Antibody mutations at a predicted interface with ferredoxin

The target was ferredoxin from Thalassorhabdomicrobium marinisediminis: MTLFIKSECIDVKDGICTTSCPVDCIYEGERMFYIHPTECIECGMCESICPVDAIRYADEATPDNADFVRINADVFRDDRGEIVEPGGWFKGMEPVKDDPVVSGWPDQTPDPQET

The starting antibody Fv, numbered sequentially along each chain, was: VH: QVQLQQSGAELVKPGASVKLSCKASGYTFTKFLMYWVKQRPGQGLEWIGEIFPGNGYTNFNEKFKSKATLTVDKSSSTAYMQLSSLTSEDSAVYYCTRSFYGDYWGQGTLVTVSA VL: DIQMTQSPASLSVSVGETVTITCRASENIDIFLAWYQQKQGKSPQLLVYAASKLADGVPSRFSGSGSGTQYSLKINSLQSEDFGSYYCQHNDRKPRTFGGGTKLEIK

Predicted complex (target, then binder):
């Protein structure tokens, strides 16, 4: 049972969660961050500090958000469908390619005039 | 009130094509995957594939990759499945269903392929 | 592909009895298993997701359990509206696959 990052992260990408992860299993993508499903040690630190409450335990997923459990795993699959462990995230690492659902998600970028 | 309203029964000839529709209401159409499922008497349920209305991303069960084409019309919140080169094996009820765990289902469309 | 072996294929029982339906996955699917109920002439409806969580509006006489490769759906104190077919499905990886179904009939 790992944690996963949900749609609330899309176009926000605060990134404070990466500072809390003791194993550096949170990877930057273009529109959101992703939690690696097998590198994660389930410590839960990232859930408590996310400013938009985008992080949940996988066993707490609901029907409305459970596609993001799959999404957090699938961005780390190779062409054969196997999970690949990059070995930990560091600032400056090439962003992972967003999942197609994330790429097609409605724009959530705040209007500069409103915020 | 999430609702998925499917098109009516189809009686078609072998070799023809048919296009089935699934109109969604009661939720944000572009934020949920739509799945399609086939049910033949005595053969149980089979997952056909999925489409993300946000960008038209599709993924298919390999068995159906050459049989089914999935599209959406975002302006009418309607998903479509086209079945091509119909044979008697395609006679079934076809369902649309929403999200990872299939929390809402359409009522089904009966397709009968008969000479 | 992950094969889902569901048993029994059919079961004849009386109102008020307790029923257990089982589902075995050919590989570990963690907890990514759902149970669906399909009444005659109707579409499937979600009963249980994540192996043990009840969908909204599902009576508490239904319960799901299991992890890994072994899963069960239990129906306590069967009611007349519970007769129909039951399917398990895994959602661990693609393709998603269903069990063969269990038809629950009045004795």
């Amino acid at each position: 049972m790992t944690l996963f990052i949900k749609s609330e992260c899309i176009d926000v990408k605060d990134g404070i969660c990466t500072t809390s992860c003791p194993v550096d299993c949170i990877y930057e993508g273009e529109r959101m961050f992703y939690i690696h499903p097998t590198e994660c040690i389930e410590c839960g630190m990232c859930e408590s500090i996310c400013p938009v409450d985008a992080i949940r335990y996988a066993d707490e997923a609901t029907p409305d958000n459970a596609d993001f459990v799959r999404i957090n795993a699938d961005v780390f699959r190779d062409d054969r469908g196997e999970i690949v462990e990059p070995g930990g995230w560091f600032k400056g690492m090439e962003p992972v390619k967003d999942d197609p659902v994330v790429s097609g998600w409605p724009d959530q970028t705040p209007d500069p005039q409103e915020t | 009130q999430v609702q998925l309203q499917q098109s009516g029964a189809e009686l078609v000839k072998p070799g023809a094509s048919v296009k089935l529709s699934c109109k969604a209401s009661g939720y944000t159409f572009t934020k949920f995957l739509m799945y399609w499922v086939k049910q033949r008497p005595g053969q149980g349920l089979e997952w056909i594939g999925e489409i993300f209305p946000g960008n038209g991303y599709t993924n298919f069960n390999e068995k159906f990759k050459s049989k089914a084409t999935l599209t959406v019309d975002k302006s009418s919140s309607t998903a479509y499945m086209q079945l091509s080169s119909l044979t008697s094996e395609d006679s079934a009820v076809y369902y649309c269903t929403r999200s990872f765990y299939g929390d809402y289902w359409g009522q089904g469309t009966l397709v009968t392929v008969s000479a | 592909d992950i094969q889902m072996t569901q048993s029994p294929a059919s079961l004849s029982v009386s109102v008020g009895e307790t029923v257990t339906i089982t589902c075995r996955a050919s590989e570990n699917i963690d907890i990514f298993l759902a149970w669906y109920q399909q009444k005659q002439g109707k579409s499937p409806q979600l009963l249980v997701y994540a192996a043990s969580k009840l969908a909204d509006g599902v009576p508490s006489r239904f319960s799901g359990s299991g992890s890994g490769t072994q899963y069960s759906l239990k129906i306590n104190s069967l009611q007349s509206e519970d007769f129909g077919s039951y399917y398990c499905q895994h959602n661990d990886r693609k393709p998603r696959t269903f069990g063969g179904g269990t038809k629950l009939e009045i004795k």

All structures and mutational effects described here came from computation, and none was measured in an experiment.

The first step was VH F52L in CDR-H2, where the phenylalanine lay against the target's V101, G104 and W105. It was predicted to be strongly deleterious. No reliable binding pose emerged, suggesting that this patch needed a broad, flat ring, which leucine, though hydrophobic, lacks.

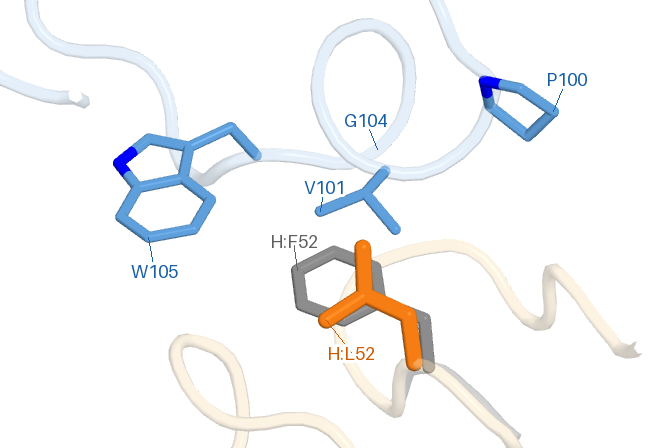
VH F52L, overlaid on the parent pose near target P100, V101, G104 and W105, with the old side chain gray, the new one orange and target residues blue. In every panel, a dashed line is a polar contact in that particular model; only those that persist from model to model count as bonds in the text.

Next, VL Y49L replaced a framework tyrosine that rested on target T62 and P63. Predicted binding was much weaker, and the antibody could not be placed with confidence. A branched, nonpolar side chain may have fitted this loop less well than a ring.

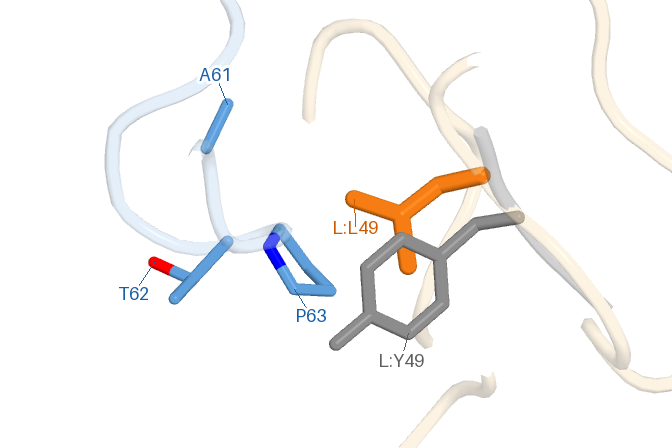
VL Y49L beside target A61, T62 and P63.

VL R96Y changed a CDR-L3 arginine that had no consistent contact with the target. The mutation was predicted to be beneficial and entered the parent sequence. The tyrosine packed against target R70 and hydrogen-bonded to it. VL F32 shifted from target V69 to R70, and hydrogen bonds appeared from VH S99 to target D67 and from VL Y49 to the backbone of target A61. Removing a positive charge near R70 may have mattered as much as adding the ring.

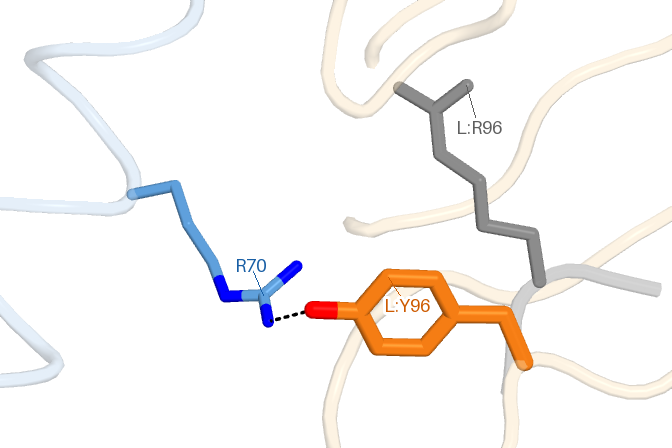
VL R96Y with target R70.

The following step combined VH K31D in CDR-H1, VH Y101I in CDR-H3 and the reversion VL Y96R. The old residues touched target W105 and P106, A66, and R70, respectively. Together the mutations were predicted to be highly deleterious, leaving no dependable pose. The reversion undid the previous gain, but both VH mutations also shortened or reshaped packing side chains, so the loss could not be apportioned.

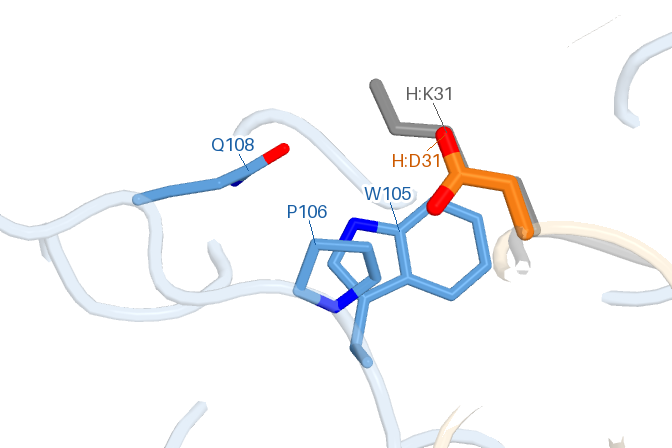
VH K31D, overlaid on the parent pose near target W105, P106 and Q108.

VH N55H altered a CDR-H2 asparagine that hydrogen-bonded to the backbone of target P100 and packed against G104. Predicted binding became far weaker, with no credible pose. Histidine can donate a hydrogen bond too, but its ring probably could not match the amide's geometry.

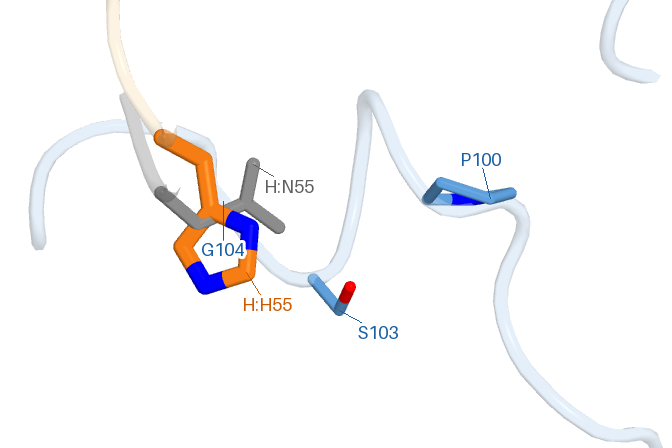
VH N55H near target P100, S103 and G104.

VH F52D, VL D92F and VL Y96M were then tested together. VH F52 covered the target's V101 patch and VL Y96 engaged target R70, while VL D92, in CDR-L3, formed a salt bridge with target R77 and a backbone hydrogen bond to R70. The set was predicted to be severely deleterious. No pose was trustworthy, plausibly because a charge had landed on a nonpolar patch while a salt-bridge partner was removed.

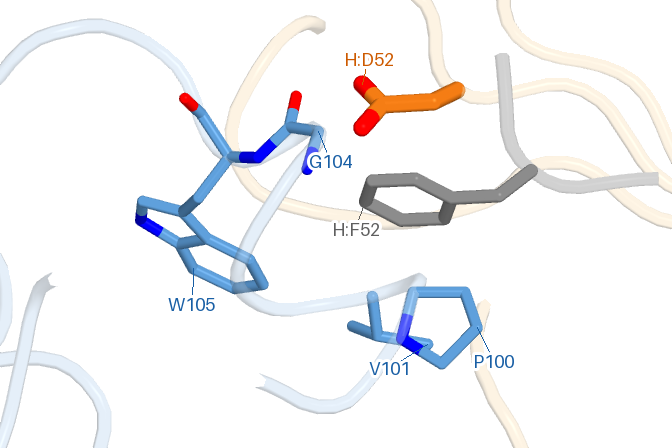
VH F52D near target P100, V101, G104 and W105.

VH N55S returned to the asparagine that bonded to the backbone of target P100. Predicted binding was again much weaker, and the pose was unresolved. Serine may have been too short to reach. With the histidine result, this suggested that polarity alone was insufficient here.

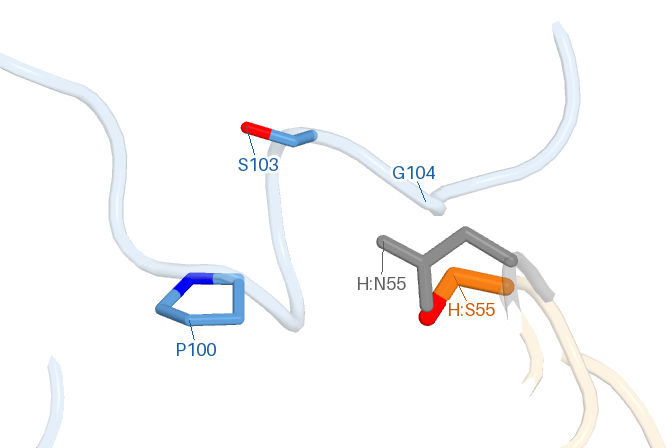
VH N55S beside target P100, S103 and G104.

VH F52R put arginine in place of the ring on target V101, G104 and W105. This was predicted to be strongly deleterious, and no convincing complex formed. A long, flexible, charged side chain was apparently a poor substitute for a rigid aromatic face.

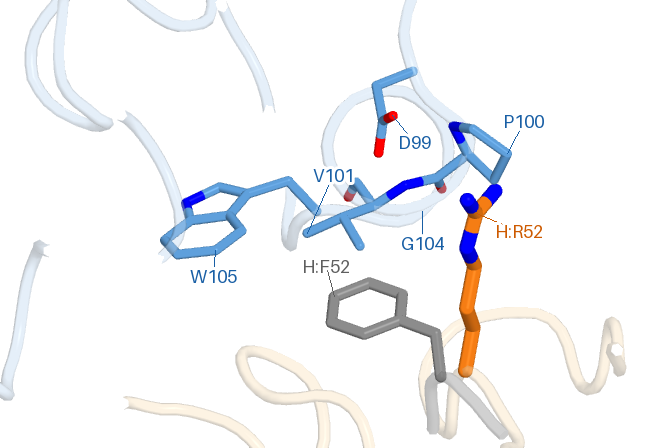
VH F52R, overlaid on the parent pose near target D99, P100, V101, G104 and W105.

Another step joined VH S99R and VH F100R, both in CDR-H3, with VL D92Y. The serine and the phenylalanine's backbone hydrogen-bonded to target D67, the ring packed against target D67, R70 and I71, and the aspartate paired with target R77. Predicted binding was far weaker, without a reliable pose. Added positive charge near R70 and the loss of the aspartate could both have contributed.

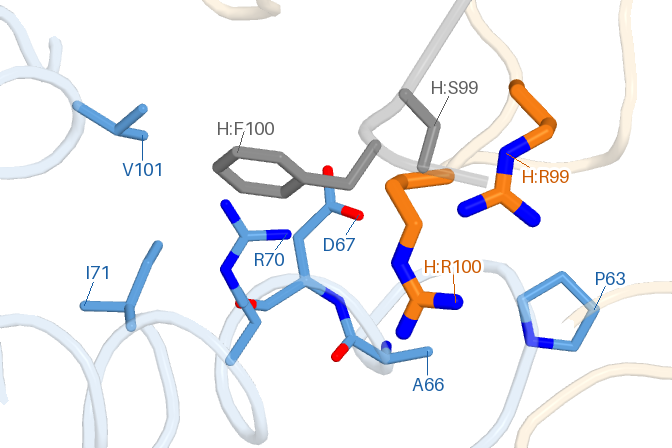
VH F100R and VH S99R, overlaid on the parent pose near target P63, A66, D67, R70 and I71.

VH F100H, VL Y49F and VL D92A came next. VH F100 and VL D92 held the contacts just described, and VL Y49 bonded to the backbone of target A61 while touching T62, P63 and A66. The combination was predicted to be highly deleterious. The histidine gained hydrogen bonds to target D67 and R70 but left I71, VL F49 kept only target A66, and VL A92 retained just a backbone hydrogen bond, now to target R77. VL Y96 also lost target R70. The new polar contacts seemingly could not repay these losses.

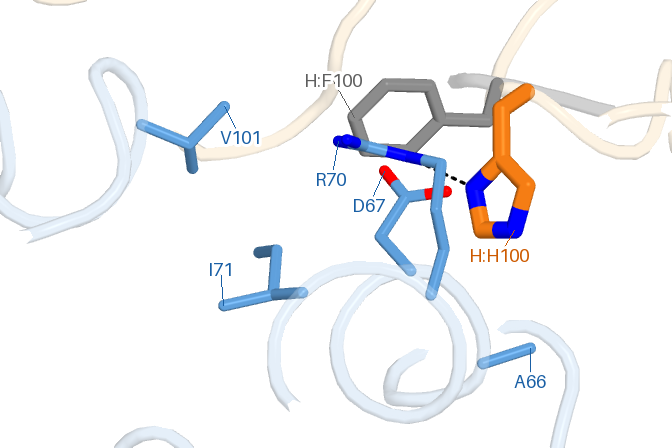
VH F100H among target A66, D67, R70, I71 and V101.

VH G54N added a side chain to a CDR-H2 glycine that only grazed target G104. Predicted binding was weaker. The asparagine bonded to the G104 backbone and packed against target P106, but VH N55 lost its bond to target P100, and VL Y96 stopped packing on target R70. The new contacts may have displaced more useful ones.

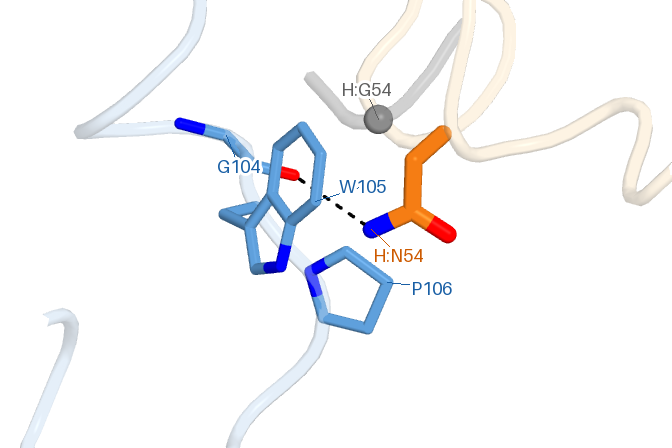
VH G54N beside target G104, W105 and P106.

VH D103P, VL Y49H and VL Y96V were introduced together. The CDR-H3 aspartate scarcely reached target P63, VL Y49 lay along the target's A61 to A66 stretch, and VL Y96 engaged target R70. The set was predicted to be beneficial and became the parent sequence. The proline packed against P63, whereas the histidine only brushed target D59 and A61 and the valine made no steady contact. VH R98 gained a hydrogen bond to the P63 backbone, VL D30 gained one to the backbone of target M1, and VL I31 met D59. VL K53 lost its bond to the D59 backbone, and VL R93 its salt bridge with target E82. Removing an acid near target D64 may have helped, although no mutation was isolated. Evidently neither tyrosine was indispensable in this combination.

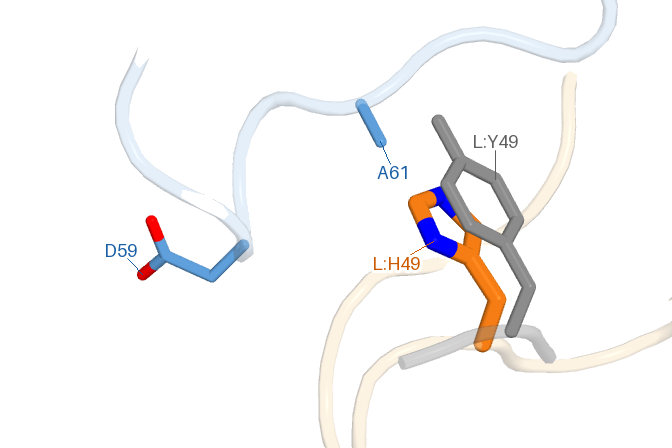
VL Y49H near target D59 and A61, with the earlier binder overlaid on the new pose.

VH S99G was then combined with VL D30E and VL I31P in CDR-L1. The old residues bonded to target D67, bonded to the backbone of target M1, and packed against M1 and D59, respectively. Predicted binding was weaker. Glycine and glutamate made no lasting contacts, and proline kept only M1. VL K53 traded its salt bridge with D59 for a hydrogen bond to that residue's backbone, and VL A50 lost D59, suggesting a looser hold on this acidic loop.

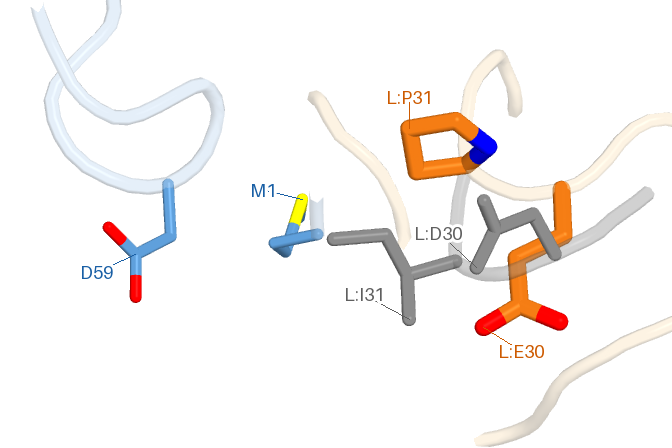
VL I31P and VL D30E near target M1 and D59.

VL R93F replaced a CDR-L3 arginine that sat close to the like-charged target R77. It was predicted to be deleterious. The ring packed against R77 and VH Y35 gained a hydrogen bond to target R70, but VH S99 switched from target D67 to the P63 backbone. The local contacts did not explain the outcome, though that distant shift may have contributed.

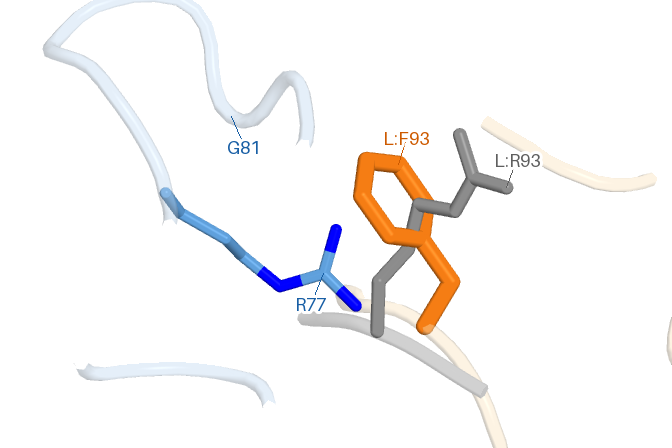
VL R93F with target R77 and G81.

VH Y57G removed the CDR-H2 ring that rested on target P100. Predicted binding was much weaker. Glycine made no stable contact, and VH F100 also lost its packing against target R70. Aromatic rings stack well on proline, so this one probably helped seat the antibody.

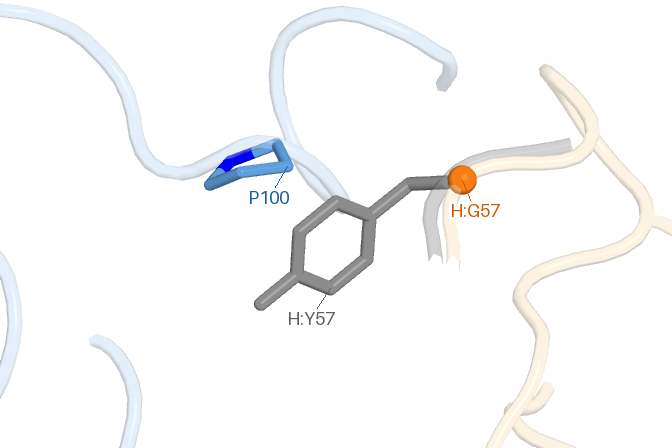
VH Y57G beside target P100.

VH N55Y, VH S99G and VL F32P changed residues that bonded to the backbone of target P100, bonded to target D67, and packed against target A58 and V69, respectively. The trio was predicted to be strongly deleterious. The tyrosine touched P100 and G104 without the hydrogen bond, the glycine hardly reached D67, and the CDR-L1 proline made no steady contact. New bonds from VH Y35 to D67 and VL N91 to target R70 apparently did not compensate.

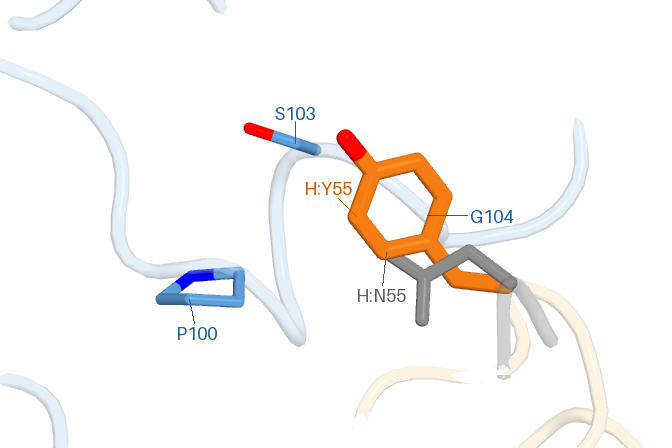
VH N55Y near target P100, S103 and G104.

VH F52V was tried with VL F32Y and VL K53R. The phenylalanines covered the target's V101 patch and its A58 and V69, respectively, and the CDR-L2 lysine formed a salt bridge with target D59. Predicted binding was far weaker, with no dependable pose. Earlier results made VH F52V a likely cause, leaving the conservative VL mutations unjudged.

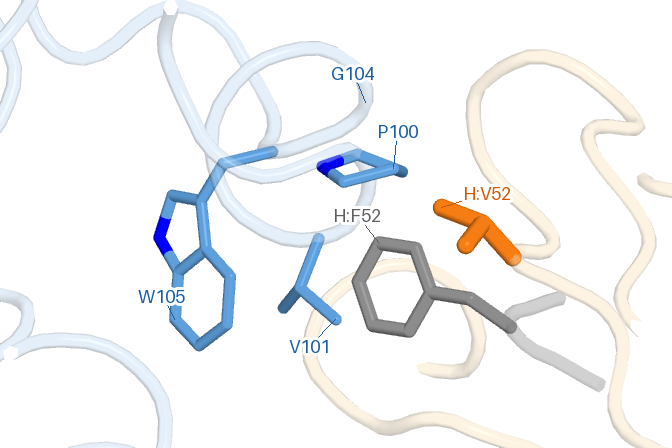
VH F52V near target P100, V101, G104 and W105.

VH F52L was revisited alongside VL I31V and VL A50P. The ring lay on target V101, G104 and W105, the isoleucine touched target M1 and D59, and the CDR-L2 alanine also touched D59. The set was predicted to be severely deleterious, and the pose was uncertain. VH F52L alone had done similar damage in the starting design, so little could be inferred about its partners.

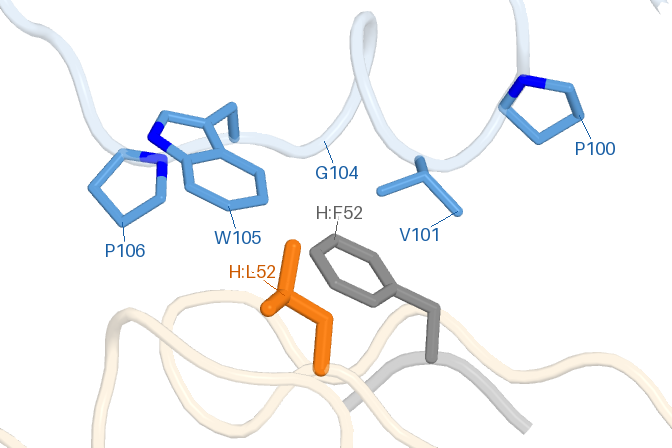
VH F52L near target P100, V101, G104, W105 and P106.

The best design overall carried VH D103P, VL Y49H and VL R96V relative to the start. Its predicted binding was much stronger, and its interface was modelled with confidence. Its sequence was: VH: QVQLQQSGAELVKPGASVKLSCKASGYTFTKFLMYWVKQRPGQGLEWIGEIFPGNGYTNFNEKFKSKATLTVDKSSSTAYMQLSSLTSEDSAVYYCTRSFYGPYWGQGTLVTVSA VL: DIQMTQSPASLSVSVGETVTITCRASENIDIFLAWYQQKQGKSPQLLVHAASKLADGVPSRFSGSGSGTQYSLKINSLQSEDFGSYYCQHNDRKPVTFGGGTKLEIK

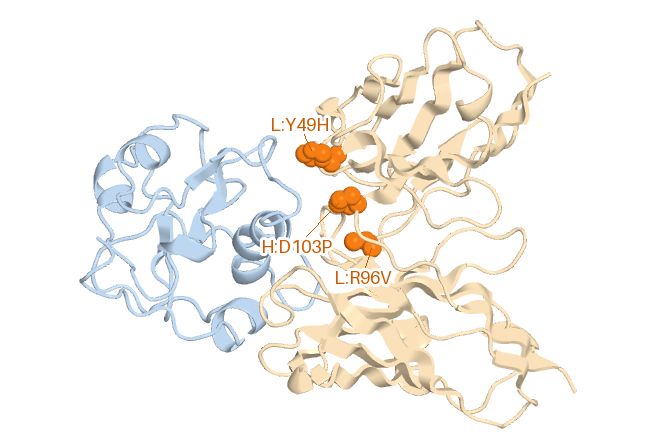
The final complex, with the target pale blue, the binder pale orange and side chains that differ from the start as orange spheres.

The predictions most clearly favored an intact CDR-H2 against the target's P100 to W105 surface: phenylalanine at VH 52, an aromatic ring at VH 57, asparagine at VH 55 for the backbone hydrogen bond, and glycine at VH 54. With less certainty, since the evidence came from combined mutations, they favored VH S99 and VH F100 at target D67 and R70, proline at VH 103 against target P63, an acid at VL 92 opposite target R77, and the parent's CDR-L1 contacts around target M1, A58, D59 and V69. The salt bridges from VH R98 to target D64 and VL K53 to target D59 were present in the best design but never tested alone. Both gains involved removing a charge near a like-charged target residue, and VL 96 did best uncharged, yet VL R93F showed that this was no general rule. The predictions disfavored smaller or charged side chains at VH 52, leucine at VL 49, and new contacts gained at the expense of established hydrogen bonds.